User: The target is DNA-3-methyladenine glycosylase II from Alphaproteobacteria.

Target sequence: MTEFILTESEIRRRLDLLAEDCPHVAAAVKLVGYPAERRGTQGFQTFMQVIVGQQLSVKAAATIRGRVEALVGDPANPDSYDKVTDEQLRGAGLSWQKISYARSLVETVRDGTLDVDALPHMSDDDAIAAITAVKGLGVWSAHMYLMFSLGRPDIWPVGDLAVRVGAGRIVGHAERPTEKEALTIGERWKPHRSAIALLAWHYYSNAPAIGD

Starting nanobody: EVQLVESGGGLVQPGGSLRLSCAASGFSLGGSNSIHWVRRAPGKGEELVARIILYNGVTYYADSVKGRFTISADISKNTAYLQMNSLRVEDTAVYYCARRVAYFDGAFRLRIEDHWGQGTLVTVSS

Backbone model:
């Protein structure tokens, strides 16, 4: 079993190791302190919440999620979706595209194509491939699940704008890094890139209200 | 209604002291990620003067004010402060209080919300 590695103590330890050889990391930690541990839930329901919440405000996502969960009754159980129609899901606030994604997720979990209970035991590459095979889940969703639900230590989510902006500021990059530039920037931080992603978010979150 | 209201500015001689206050209403200051004091001197851009991260207490001060200014927050009074000692003519500016809230939503997306006060003028002259 692969354990959740991104605990508070492991984040601190990994950033301290990086700071020994990287003055940018040392300066960033001095400026904003250590990022907090973040631990999400695992399972079918977690993926369903991601699908439902795509492109929505926090409030809108919570409202629609609550309606969907009330309709199905047992939202952790993929089989609970059998007793609701697409029209009922549409009435709850899901777009037709999201309904298609939700049905695909249910089917994929049921037939074992996405074995949610096996994800913690897979390599990062295999877990990413398994998650991204699901219609409606992309590399960014896979990176978030691996970091926050599985606690994997070397995820570098360059598709996330805040990670790129934060990393760029930490290293003093003149402009907002592209995804390719952020990949290059992060190479020196292997195998601790999840801790750096957390630091990048923390740095960006606590940047001055000016100039951002 | 969400508001930040600065007070405590005014005219002071070099070497003097002022304490700026930033009173929050419509929200709990303790729910903020960080509180900032930013100044704009005549004919100049904005400068981050001080910042406090509420989660861990880590502070930042611009080199120009380090050792002379102290940022603090009193959550029970819903107010942040900037204690300014040993004031210099170069500290003359409008001082703004700002707060930042950052959080991950249910789809794991980082959200940033900033709120600014109206500013309070500090004039340091003989």
């Amino acid at each position: 079993m692969t354990e959740f590695i991104l605990t508070e103590s492991e984040i601190r330890r990994r950033l301290d190791l990086l700071a020994e050889d990287c003055p940018h990391v040392a300066a960033a930690v001095k400026l904003v302190g250590y990022p907090a541990e973040r631990r999400g839930t695992q399972g079918f329901q977690t993926f369903m919440q991601v699908i439902v919440g795509q492109q929505l405000s926090v409030k809108a996502a919570a409202t629609i999620r609550g309606r969907v969960e009330a309709l199905v009754g047992d939202p952790a159980n993929p089989d609970s979706y059998d007793k609701v129609t697409d029209e009922q899901l549409r009435g709850a606030g899901l777009s037709w595209q999201k309904i298609s994604y939700a049905r695909s997720l249910v089917e994929t979990v049921r037939d074992g194509t996405l074995d949610v209970d096996a994800l913690p035991h897979m390599s990062d590459d295999d877990a990413i491939a398994a998650i991204t095979a699901v219609k409606g889940l992309g590399v960014w969703s896979a990176h978030m699940y691996l970091m926050f639900s599985l606690g994997r230590p070397d995820i570098w989510p360059v598709g996330d704008l805040a990670v790129r902006v934060g990393a760029g500021r930490i290293v003093g990059h003149a402009e907002r890094p592209t995804e390719k530039e952020a990949l290059t920037i992060g190479e020196r931080w292997k195998p601790h890139r999840s801790a750096i992603a957390l630091l990048a978010w923390h740095y960006y979150s606590n940047a001055p209200a000016i100039g951002d | 209604e969400v508001q930040l209201v600065e007070s405590g500015g005014g005219l002071v001689q070099p070497g003097g002291s002022l304490r700026l206050s930033c009173a929050a209403s419509g929200f709990s200051l303790g729910g903020s990620n960080s509180i900032h004091w930013v100044r704009r001197a005549p004919g100049k851009g904005e400068e981050l003067v001080a910042r406090i991260i509420l989660y861990n207490g880590v502070t930042y001060y611009a080199d120009s004010v380090k050792g002379r200014f102290t940022i603090s927050a009193d959550i029970s009074k819903n107010t942040a402060y900037l204690q300014m000692n040993s004031l210099r003519v170069e500290d003359t500016a409008v001082y703004y209080c700002a707060r930042r809230v950052a959080y991950f939503d249910g789809a794991f997306r980082l959200r940033i919300e900033d709120h600014w006060g109206q500013g309070t003028l500090v004039t340091v002259s003989s």

Model: Every structure and effect discussed here is a prediction, with no binding measurements behind it.

User: The first trial is G106→L in the binder's CDR3, where the glycine has no lasting contact with the target. What happens?

Model: The mutation is predicted to improve binding greatly and is carried forward. Leucine rests against target Q49 and R65, probably burying surface that glycine cannot reach.

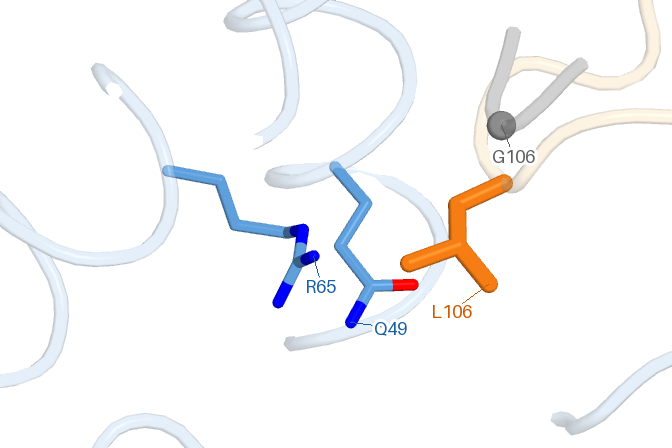
G106→L near target Q49 and R65, with the old residue in gray, the new one in orange and the target's residues in blue. Only one of the repeated predictions is pictured each time, with dashes for its possible hydrogen bonds; only those that persist from model to model count as bonds in the text.

User: Binder F104, in the same loop, lies against target R38, F148 and W201. What about F104→Y?

Model: It is predicted to be very harmful, so F104 stays. Tyrosine hydrogen-bonds to target R38 but loses both aromatic partners, suggesting that its hydroxyl fits this largely nonpolar patch poorly.

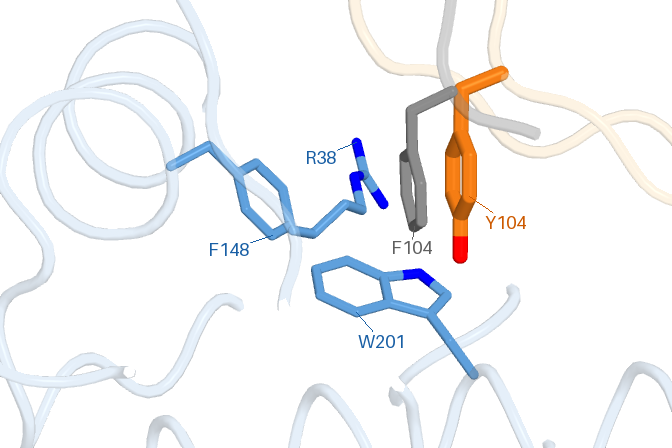
F104→Y with target R38, F148 and W201.

User: In CDR3, R109 hydrogen-bonds to the target backbone at G53 and touches W140, while binder R111 does so at target L56 and touches V58. How do R109→G and R111→S fare?

Model: They are predicted to be harmless but offer no gain, and are not kept. Both hydrogen bonds go, leaving only glancing contacts. New interactions may compensate, including a salt bridge from binder D105 to target R65.

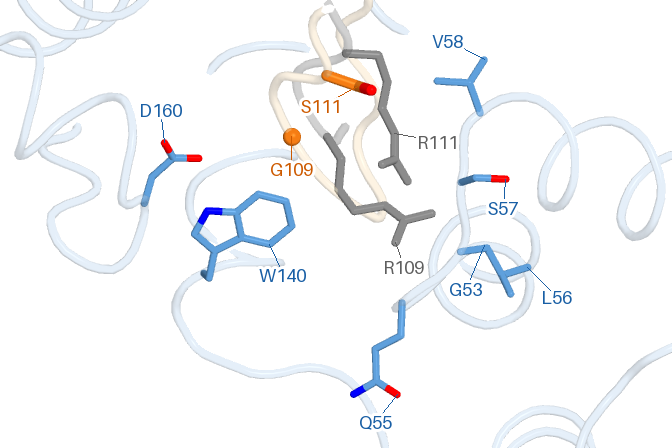
R109→G and R111→S with target G53, L56, V58 and W140.

User: Suppose R109→G comes with S34→N, at a CDR1 serine that only grazes target N206?

Model: This pair is predicted to stabilize the complex, and both mutations join the best design so far. Binder N34 hydrogen-bonds to target N206, while binder G109 just brushes target W140. The binder's D105 pairs with target R65, and its L106 moves onto target M144 and F148. Asparagine's longer reach may help, though neither mutation is tested alone.

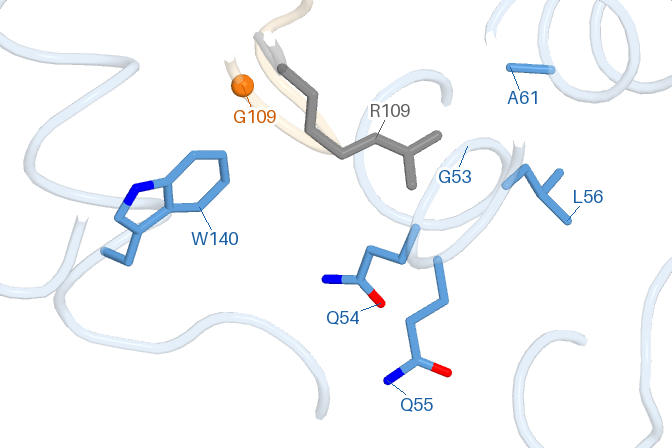
R109→G with target G53, L56 and W140.

User: R51 in CDR2 hydrogen-bonds to the target backbone at L31 and N206. What follows from R51→S with G109→N, at the glycine beside target W140?

Model: Together they are predicted to impair binding severely, and are dropped. Serine makes no stable contact, asparagine only skims target G53 and W140, and the binder shifts position. Losing the arginine's hydrogen bonds is a plausible cause, but the two effects cannot be separated.

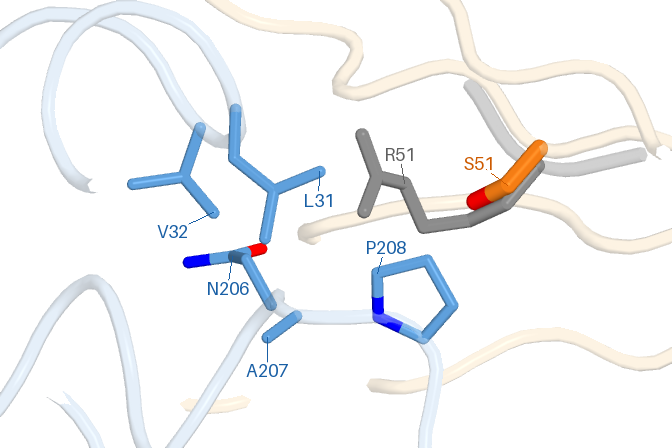
R51→S with target L31, V32 and N206.

User: And R51→F alone, replacing that same backbone-binding arginine?

Model: It is predicted to destabilize the complex strongly, so R51 remains. Phenylalanine lies against target A207 and P208, but its ring cannot donate hydrogen bonds to backbone carbonyls. Packing seems a poor substitute here.

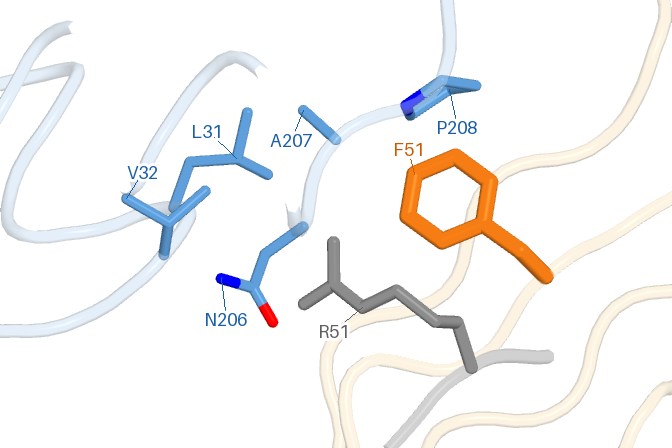
R51→F with target L31, N206, A207 and P208.

User: Binder N34 bonds to target N206, and binder L106 sits on target M144 and F148. What do the reversions N34→S and L106→G do?

Model: They are predicted to be very harmful and are discarded. Serine scarcely reaches target S205 and N206, glycine loses the packing, and binder R51 loses its bond to target N206. The smaller residues probably leave both sites underfilled.

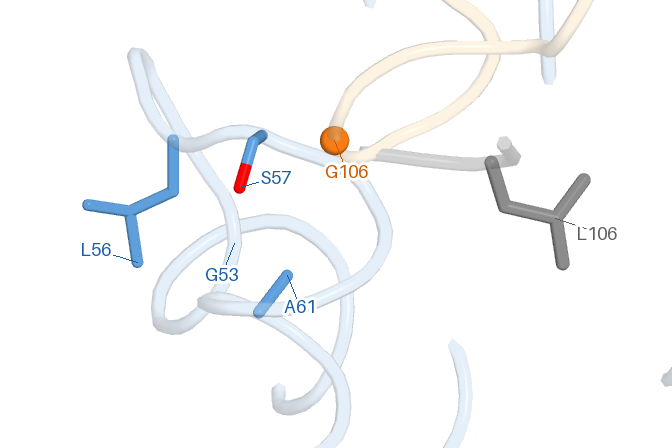
L106→G, with the old binder laid onto the new pose, near target G53, L56, S57 and A61.

User: Neither S32 nor N33 in CDR1 has a consistent target contact. What about S32→Q with N33→Q?

Model: The pair is predicted to be helpful and enters the best design so far. Binder Q32 lightly brushes target A36 and R38, and binder Q33 has no regular partner, so the contacts do not explain the gain.

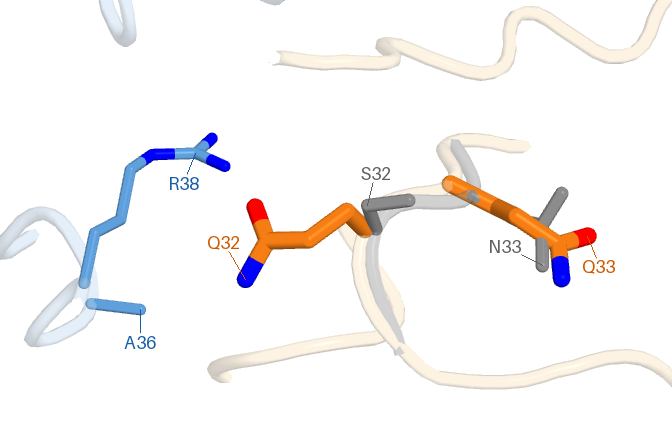
S32→Q and N33→Q with target A36 and R38.

User: The binder's V58, in CDR2, touches target V32, and its F104 now nestles among target R38, M144, F148 and W201. How do V58→D and F104→R fare?

Model: They are predicted to impair binding greatly and are not adopted. No reliable bound arrangement emerges, so new contacts cannot be described. Burying charges at two largely nonpolar sites is probably costly.

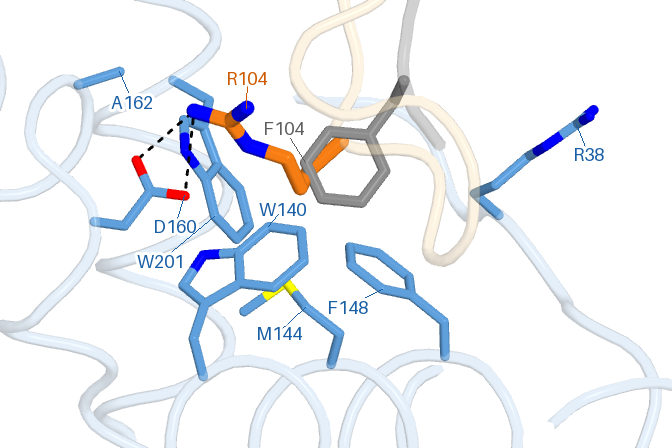
F104→R with target R38, M144, F148 and W201.

User: I53 in CDR2 contacts target V32, H202 and N206, and I112 in CDR3 contacts target S205. What of I53→N with I112→Y?

Model: This combination is predicted to destabilize the complex substantially, so both isoleucines stay. Tyrosine still meets target S205, but asparagine hardly reaches target V32 and H202, and neighboring CDR2 contacts disappear. Lost hydrophobic packing at binder position 53 may be responsible, although the bulky tyrosine could contribute.

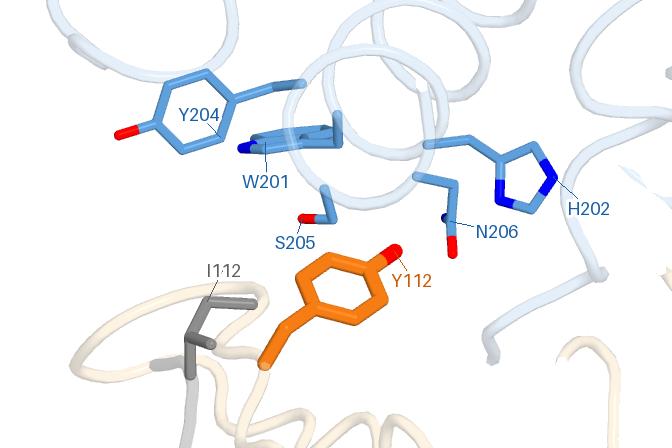
I112→Y with target W201, Y204 and S205.

User: Binder F108 leans on target V58 and A61. Does F108→Y matter?

Model: It is predicted to be harmless, without benefit, and F108 is retained. Tyrosine keeps the same partners, so there appears to be room for a hydroxyl.

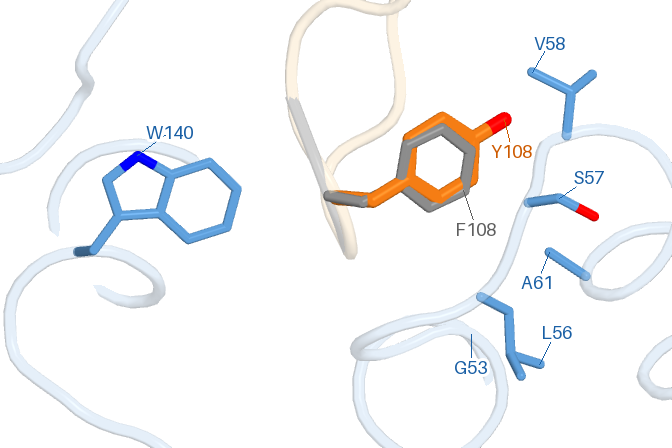
F108→Y with target V58 and A61.

User: Binder R111 now rests on target V58. What does R111→Y do?

Model: The mutation is predicted to impair binding and is left out. Tyrosine still touches target V58, but binder Y103 no longer does, perhaps because the new ring displaces it.

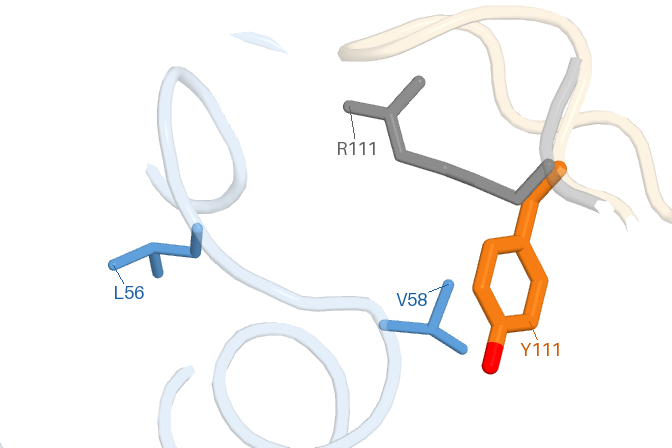
R111→Y with target L56 and V58.

User: What about F108→I, at the ring that meets target V58 and A61?

Model: Binding is predicted to stay about the same, and the best design so far stands. Isoleucine contacts target L56 and V58, suggesting that this packing does not require an aromatic ring.

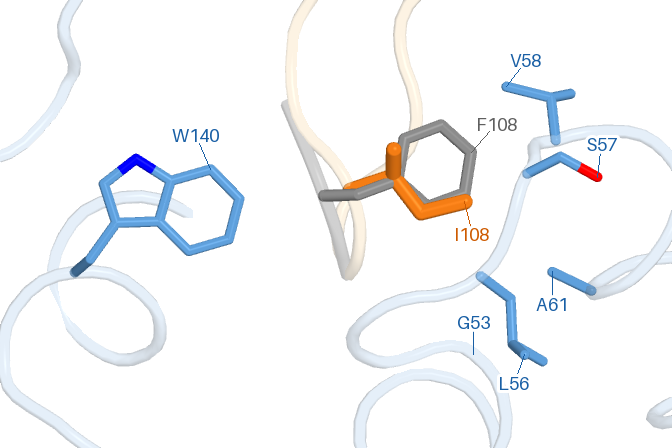
F108→I with target L56, V58 and A61.

User: Binder R111 and I112 touch target V58 and S205, respectively. What happens with R111→E and I112→V?

Model: They are predicted to be neutral and are not carried forward. Glutamate lies against target S57 and V58 and hydrogen-bonds to the latter's backbone, while the shorter valine only grazes target S205. Gain and loss may cancel.

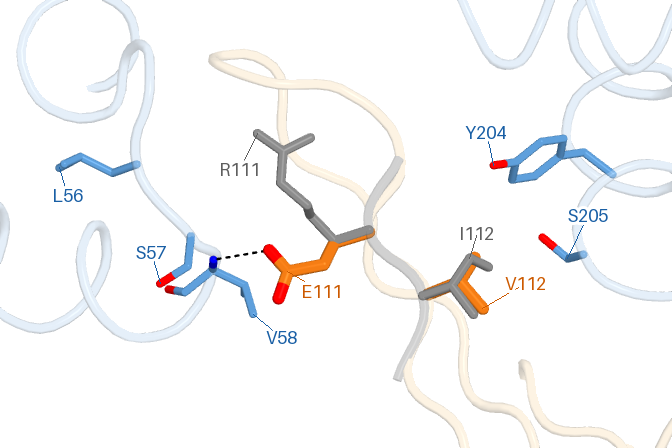
R111→E and I112→V with target S57, V58 and S205.

User: Binder G109 skims target W140, and binder L110 sits against target A162, W201 and Y204. How about G109→R with L110→Y?

Model: The pair is predicted to leave the complex about as stable as before, and is not kept. Arginine hydrogen-bonds to the target backbone at G53 and L56 and rests on W140. Tyrosine hydrogen-bonds to target S205 and the W201 backbone. These gains may be offset because binder F104 and L106 leave target M144, and binder D105 loses its salt bridge.

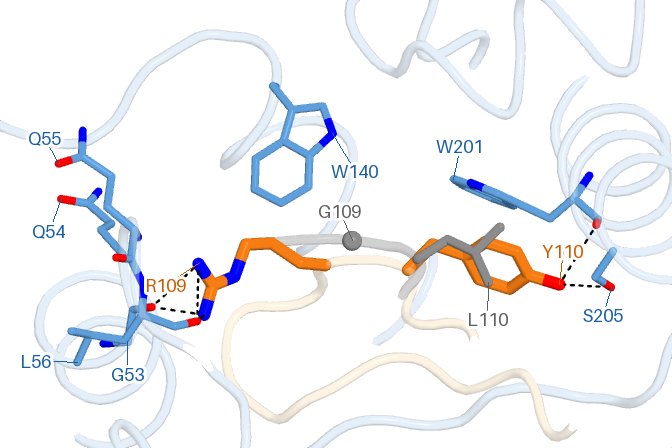
G109→R and L110→Y with target G53, L56, W140, W201 and S205.

User: Which design is best overall?

Model: It carries S32→Q, N33→Q, S34→N, G106→L and R109→G, which together are predicted to improve binding greatly over the start, with a confidently modelled interface.

Final sequence: EVQLVESGGGLVQPGGSLRLSCAASGFSLGGQQNIHWVRRAPGKGEELVARIILYNGVTYYADSVKGRFTISADISKNTAYLQMNSLRVEDTAVYYCARRVAYFDLAFGLRIEDHWGQGTLVTVSS

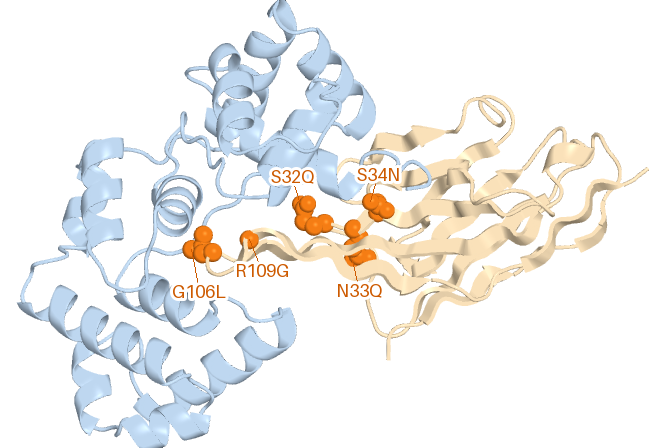
The final complex, with the target pale blue, the binder pale orange and side chains that differ from the start as orange spheres.

User: What does this target want from a binder?

Model: The predictions favor hydrophobic packing from CDR3: phenylalanine at 104 against target R38, M144, F148 and W201, and leucine at 106 beside it. Binder L110 and the salt bridge from binder D105 to target R65 extend this surface, though neither is tested alone.

They also favor hydrogen-bond donors facing target L31 and N206, namely arginine at binder position 51 and probably asparagine at 34. Paired mutations suggest keeping binder I53 and V58 nonpolar against target V32, and favor glutamines at binder positions 32 and 33 for unclear reasons. Binder position 108 accepts phenylalanine, tyrosine or isoleucine.

On the binder, the predictions argue against replacing R51, shrinking L106 to glycine, placing tyrosine at 104 or 111, and putting polar or charged residues into the nonpolar contacts at 53, 58 and 104. Extra hydrogen bonds show no predicted benefit when the packing around position 104 is lost in exchange.